User: What surface of the target does this binder cover? It is a 64-residue minibinder against transketolase from Cyanophyceae, possibly a single domain of the enzyme.

Target sequence: MRLCSKLCSKLKLISILVPFWVLAPVGAHEIEISGNVAAMFHIEPNHNPKVGVPSKTWFALTRRGGQIIPLSQCNCQLAVYSLPQKSKTPLLKPSLSSLNVERYRGVPGATITFPQAGRYQLTLTGTPKSGANFQPFSLSYQVTVVR

Starting binder: MTEEEKYLFKEFEEYLEKNNSFDKRAQELLDIILKKASDEDFDKVNEEFFEIMLKFKERKEKQQ

Predicted complex (target, then binder):
Amino acid sequence: MRLCSKLCSKLKLISILVPFWVLAPVGAHEIEISGNVAAMFHIEPNHNPKVGVPSKTWFALTRRGGQIIPLSQCNCQLAVYSLPQKSKTPLLKPSLSSLNVERYRGVPGATITFPQAGRYQLTLTGTPKSGANFQPFSLSYQVTVVR
Amino acid sequence: MTEEEKYLFKEFEEYLEKNNSFDKRAQELLDIILKKASDEDFDKVNEEFFEIMLKFKERKEKQQ
């Protein structure tokens, strides 16, 4: 009787056919670590921003030990470079504002409108304000923008 | 941390080791953990996430 082996084989084929490979977009959460600071990077929609469309962007900053780093504790700056990078001068320096998103309160956010299709690097840098307990950091993320 | 949270983190870390990449499935597992964490556990959950990601990235650097 071979019924069990056929069912197991069909289950394996179904598992192989799960399309998460097709949906493993570079637009999922990106997490980078610099010293004792980590950030989850988000940009709408689903890490696939389009030229000329304002894209909501935020960084869920945490320090080692698990505490959220709000924008209010950070001398934070966001710089956007086109890739390959040809200049030390950023293409854009979006203003940062405090956002409440998901379970994160007061995290750095920006609205970014990209002028051309292509690849970009977003670099978030920060130093602690007086009384904040984290190391200076520089975190970089790559984004592909389409028309 | 609750036993469920510990189990989910074990599953997440094992996935990262076997898959050797932080992909959409890894993000989905992490999102489940972060959504399920109680307010009391949230800092501890973030700490565990930080340590797992640090270990993963250090291992990836050694592979290069």

Reply: It covers a hydrophobic patch on the target's strands, including Ile31, Ile33, Ala38 and Met40, along with the loop from Arg64 to Ile68 and the nearby Arg103 and Tyr104. The binder's third helix makes most of the contacts. All structures and binding effects discussed here are computed predictions rather than measurements.

User: What happens with serine 38 to lysine?

Reply: Ser38, in a binder loop, hydrogen-bonds through its backbone to target Arg103. The variant ranks worse than the start. Lysine only grazes Arg103, and contacts elsewhere with target Ile68 and the Ile31 backbone disappear, suggesting subtly altered seating.

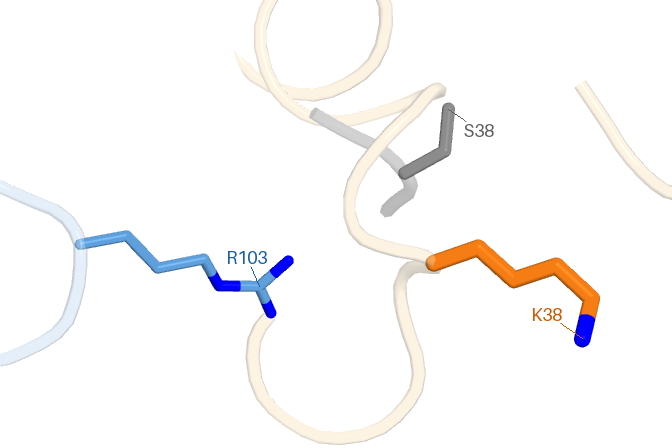
Serine 38 to lysine beside target Arg103, with the old side chain gray, the new one orange and the target blue. The close-ups each come from a single predicted structure, whose polar contacts are dashed; the text counts only contacts that most of the models share.

User: And glutamate 47 to tyrosine?

Reply: Glu47, on the binder's third helix, rests against target Gly65. This substitution is expected to reduce affinity greatly. No reliable binding arrangement emerges, possibly because the ring cannot fit so near the target's backbone.

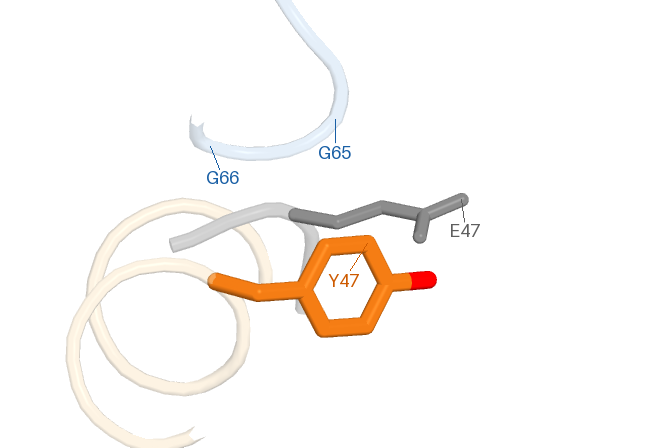
Glutamate 47 to tyrosine, with target Gly65 and Gly66.

User: What about phenylalanine 50 to leucine?

Reply: Phe50, on the same helix, nestles among target Ile33, Asn36, Val37, Ala38, Arg63 and Arg64. Leucine ranks worse. It keeps only Ala38 and the arginines, and the binder shifts, probably because the smaller side chain underfills the pocket.

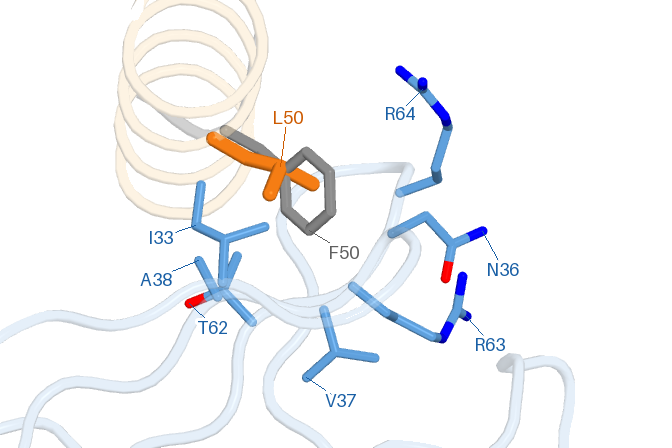
Phenylalanine 50 to leucine among target Ile33, Asn36, Val37, Ala38, Arg63 and Arg64.

User: How does glutamate 47 to alanine fare?

Reply: This again replaces the glutamate lying against target Gly65. The variant ranks better and becomes the best design so far. Alanine preserves the contact, and a small, helix-favoring side chain plausibly suits this close approach better than a long, charged one.

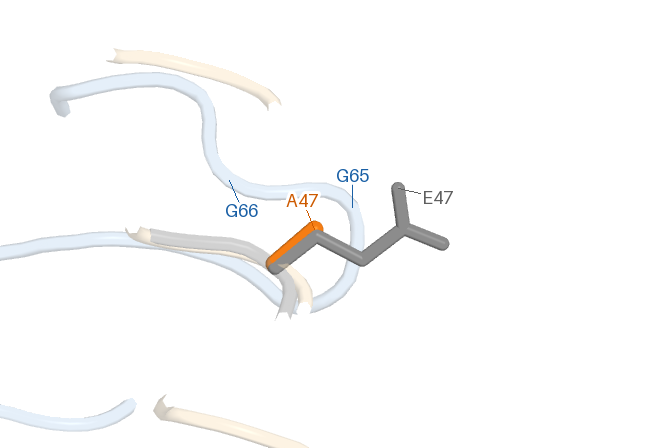
Glutamate 47 to alanine, with target Gly65 and Gly66.

User: With Ala47 carried forward, what about serine 38 to lysine plus aspartate 43 to glutamate?

Reply: Binder Ser38 has its backbone bond to target Arg103, while Asp43 on the third helix touches target Gly66. The pair is expected to enhance affinity, and both join the best design so far. Lys38 hardly meets Arg103, but Glu43 reaches target Gln67 as well as Gly66. Binder Asn46 gains a hydrogen bond to target Tyr104, while binder Phe42 loses target Ile68. Since Lys38 ranks worse alone in the starting design, glutamate's longer reach may be responsible, though no variant isolates it.

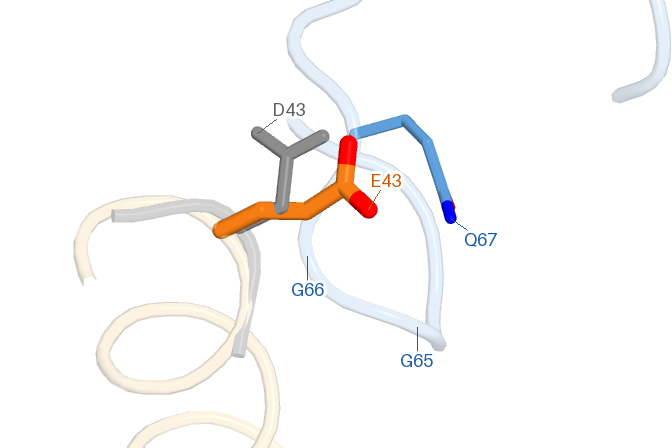
Aspartate 43 to glutamate, with target Gly65, Gly66 and Gln67.

User: What comes of leucine 34 to methionine with alanine 47 to aspartate?

Reply: Leu34, on the binder's second helix, contacts target Met40 and bonds through its backbone to Arg103; binder Ala47 faces target Gly65. The variant ranks far worse than the best design so far. Methionine keeps leucine's contacts and aspartate hydrogen-bonds to the Gly65 backbone, but contacts with target Tyr104 and Gln67 vanish. Burying a charge against the loop may be costly, although methionine could also contribute.

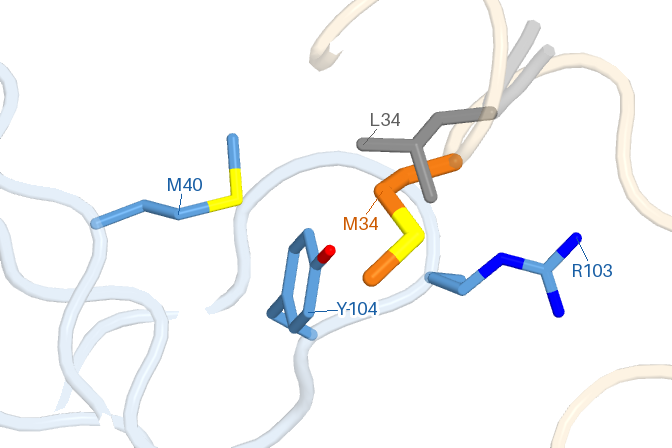
Leucine 34 to methionine, with target Met40, Arg103 and Tyr104.

User: And leucine 30 to histidine with lysine 57 to methionine?

Reply: Leu30, on the binder's second helix, skims target Ile31 and Met40, and Lys57, on the third, leans on target Ile33. The ranking is about the same, so neither is kept. Histidine settles against Ile31 and Met40, and methionine adds target Glu32. These gains may be offset as binder Asn46 loses its bond to target Tyr104 and binder Phe49 leaves Ile31.

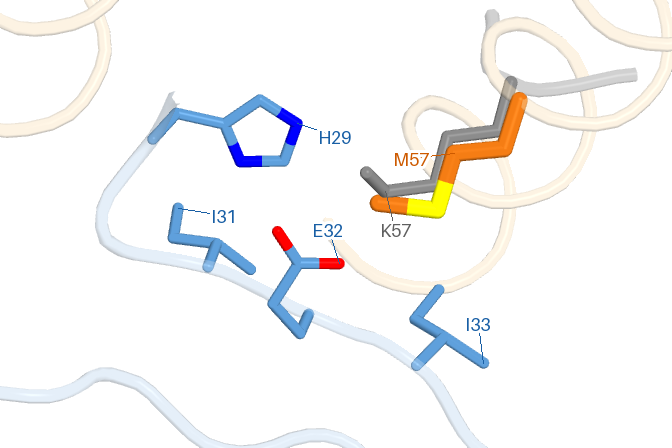
Lysine 57 to methionine, with target His29, Ile31, Glu32 and Ile33.

User: What about alanine 37 to methionine with phenylalanine 42 to tryptophan?

Reply: The binder's loop residue Ala37 makes a backbone hydrogen bond to target Arg103, and its third-helix Phe42 lies against target Arg103 and Tyr104. Together the substitutions are expected to reduce affinity. Both new residues retain those contacts and others form around target Gly27, His29 and Glu30, but binder Phe50 loses target Arg63. Added bulk at either position may disturb the fit.

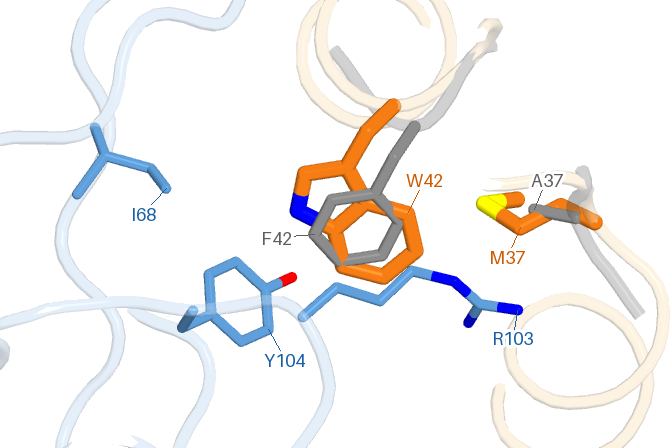
Phenylalanine 42 to tryptophan and alanine 37 to methionine near target Ile68, Arg103 and Tyr104, with the old binder overlaid on the new pose.

User: How do glutamine 27 to valine and leucine 54 to valine do together?

Reply: Gln27, on the binder's second helix, touches target Glu30, while Leu54, on the third, only brushes target Ile33 and Arg64. This variant ranks worse. Val27 meets target Gly27 instead, and Val54 stays peripheral. The lost Glu30 contact could matter, as could valine's low preference for helices.

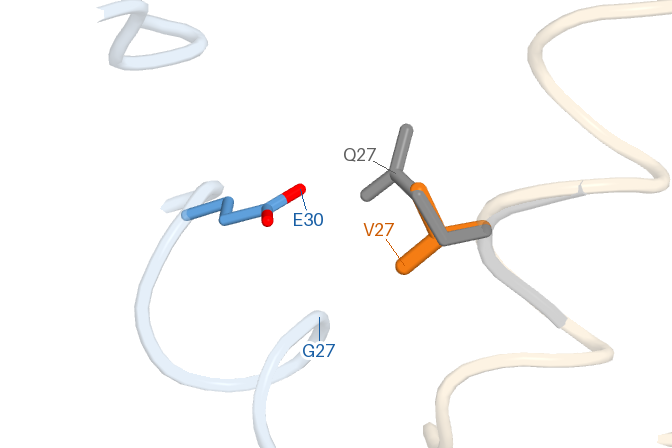
Glutamine 27 to valine near target Gly27 and Glu30, with the old binder overlaid on the new pose.

User: What does phenylalanine 50 to leucine do in the best design so far?

Reply: The ring still spans the target pocket from Ile33 to Arg64. Here a large reduction in affinity is expected. Leucine touches only target Ala38 and Thr62, reinforcing the inference that hydrophobicity alone cannot replace a broad aromatic ring.

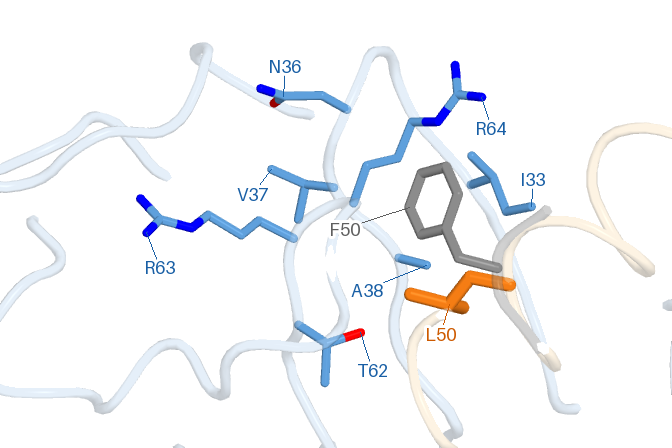
Phenylalanine 50 to leucine among target Ile33, Asn36, Val37, Ala38, Thr62, Arg63 and Arg64.

User: And lysine 24 to glutamate?

Reply: Lys24, on the binder's second helix, has no lasting contact with the target. The ranking is essentially unchanged, and lysine stays. Glutamate finds no partner either, which probably explains why charge reversal is tolerated, although binder Met53 picks up target Ile31.

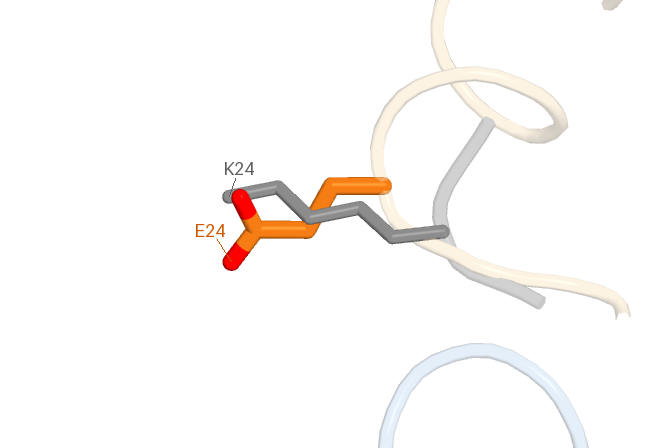
Lysine 24 to glutamate, with no target residue near enough to draw.

User: What about leucine 34 to glutamate with glutamate 51 to glutamine?

Reply: Binder Leu34 covers target Met40, and Glu51, on the third helix, forms a salt bridge with target Arg64. The combination ranks far worse. Glu34 still meets Met40 and hydrogen-bonds to target Tyr104, which loses its bond to binder Asn46. It also approaches the negative charge of target Glu102, while Gln51 gives up the salt bridge. Repulsion, charge on a hydrophobic patch and the missing ion pair could all contribute.

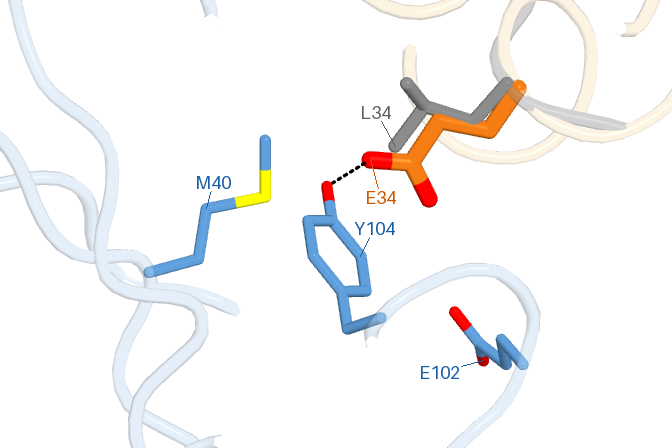
Leucine 34 to glutamate near target Met40, Glu102 and Tyr104, with the old binder overlaid on the new pose.

User: How does glutamate 13 to aspartate compare?

Reply: Glu13 sits on the binder's first helix, off the interface. Predicted affinity is about the same, and the substitution is not adopted. Aspartate keeps the charge and likewise makes no stable target contact.

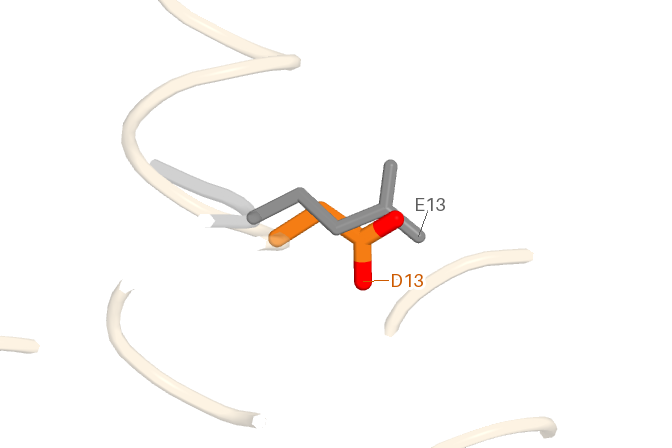
Glutamate 13 to aspartate, with no target residue near enough to draw.

User: What happens with phenylalanine 50 to tyrosine plus methionine 53 to phenylalanine?

Reply: Binder Phe50 occupies its pocket, and Met53, a helical turn along, scarcely reaches target Ile33. The variant ranks about level with the best design so far, which stands. Tyrosine keeps target Ile33, Asn36, Ala38 and Arg64, trading Val37 and Arg63 for a hydrogen bond to the Gly35 backbone. Phe53 lies against target Ile31 and Ile33, with no evident net benefit.

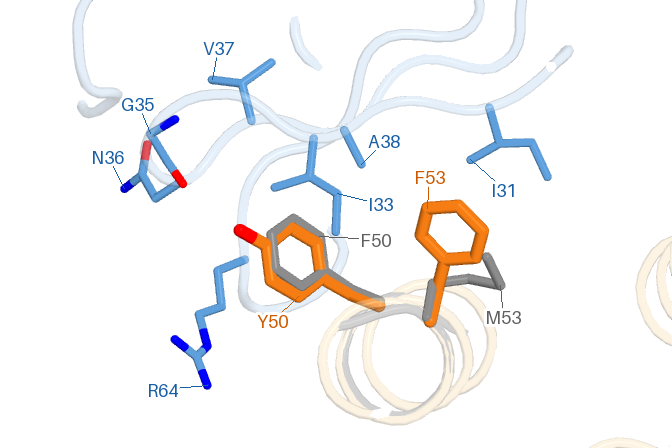
Phenylalanine 50 to tyrosine and methionine 53 to phenylalanine, with target Ile31, Ile33, Gly35 to Ala38, and Arg64.

User: And glutamate 58 to lysine?

Reply: Glu58, late in the binder's third helix, has no consistent target partner. The ranking hardly moves, so glutamate remains. Lysine also stays free of the target, suggesting that charge matters little here.

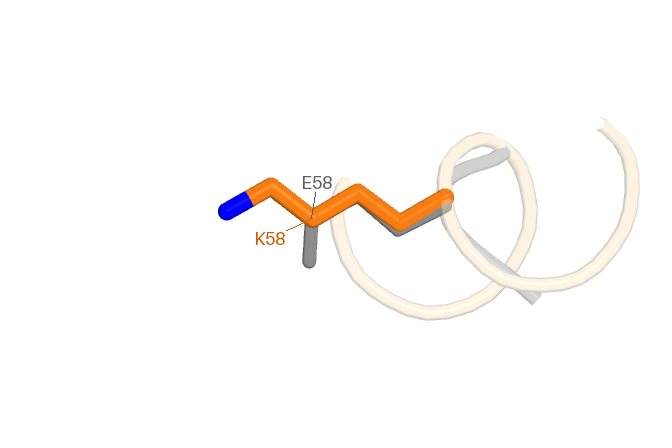
Glutamate 58 to lysine, with the old binder overlaid on the new pose and no target residue near enough to draw.

User: What about phenylalanine 50 to tyrosine alone?

Reply: Phenylalanine contacts target Ile33, Asn36 to Ala38, Arg63 and Arg64. Expected affinity is much the same, and Phe50 is retained. Tyrosine holds Ile33, Asn36 and Arg64 and again bonds to the target's Gly35 backbone, perhaps compensating for lost packing. The binder's second helix also gains contacts. Both rings reach Ile33 and Asn36, which leucine misses in both backgrounds.

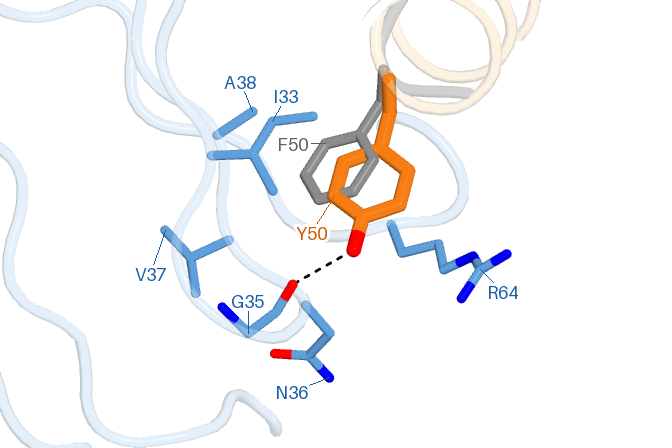
Phenylalanine 50 to tyrosine near target Ile33, Gly35 to Ala38, and Arg64, with the old binder overlaid on the new pose.

User: How about asparagine 46 to tryptophan with methionine 53 to glutamine?

Reply: Asn46, on the binder's third helix, touches target Gly66 and hydrogen-bonds to Tyr104; binder Met53 grazes target Ile33. The pair ranks worse. Tryptophan spreads over target Ile31, Met40, Thr62, Gly66 and Tyr104, keeping a bond to the tyrosine, and glutamine meets Ile33. However, the binder shifts, its Phe22 leaving Ile31 and its Leu34 leaving Met40, so the large ring may displace existing packing.

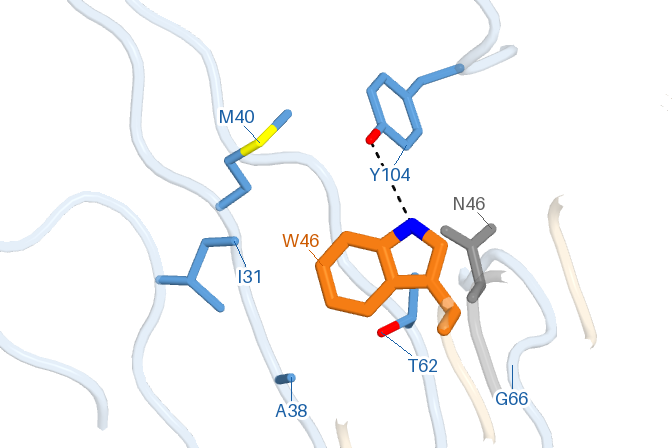
Asparagine 46 to tryptophan, with target Ile31, Ala38, Met40, Thr62, Gly66 and Tyr104.

User: And asparagine 46 to tryptophan by itself?

Reply: The asparagine has the same target partners, Gly66 and Tyr104. This substitution is expected to reduce affinity sharply. Tryptophan covers the same residues as in the paired variant but makes no hydrogen bond to Tyr104. Broader contact apparently cannot make up for crowding a site suited to a compact polar residue.

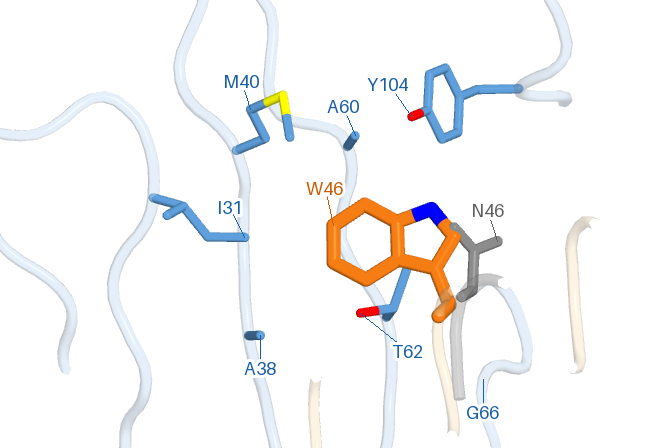
Asparagine 46 to tryptophan, with target Ile31, Ala38, Met40, Ala60, Thr62, Gly66 and Tyr104.

User: Which design ranks best overall?

Reply: The one combining glutamate 47 to alanine, serine 38 to lysine and aspartate 43 to glutamate. It ranks far better than the start, and its interface is predicted with confidence.

Final binder: MTEEEKYLFKEFEEYLEKNNSFDKRAQELLDIILKKAKDEDFEKVNAEFFEIMLKFKERKEKQQ

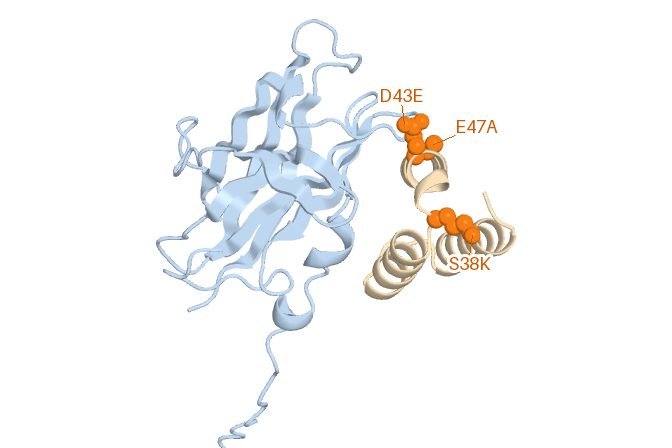
The whole final complex, with the target pale blue, the binder pale orange and side chains that differ from the start as orange spheres.

User: So what does this target want from a binder?

Reply: The predictions favor an aromatic ring, phenylalanine or tyrosine, at binder position 50, reaching target Ile33, Asn36 and Arg64. Along the target's glycine-containing loop, they favor small, neutral alanine at binder position 47 and compact asparagine at 46, which bonds to target Tyr104. Single substitutions support each of these preferences.

Paired substitutions give less direct support for binder Glu43 reaching target Gln67, Leu34 covering target Met40, Phe42 against target Arg103 and Tyr104, and Glu51 pairing with target Arg64. Binder Lys38 is carried along without evidence of a benefit of its own. The binder's Phe22 and Phe49 cover target Ile31 and its Asp39 pairs with target Arg103, but these positions are untested.

The predictions disfavor leucine at binder position 50, tyrosine at 47 and tryptophan at 46, and probably acidic residues at 34 or 47. The substitutions away from the interface change little, and extra contacts are no guarantee of higher predicted affinity, especially when they displace existing ones.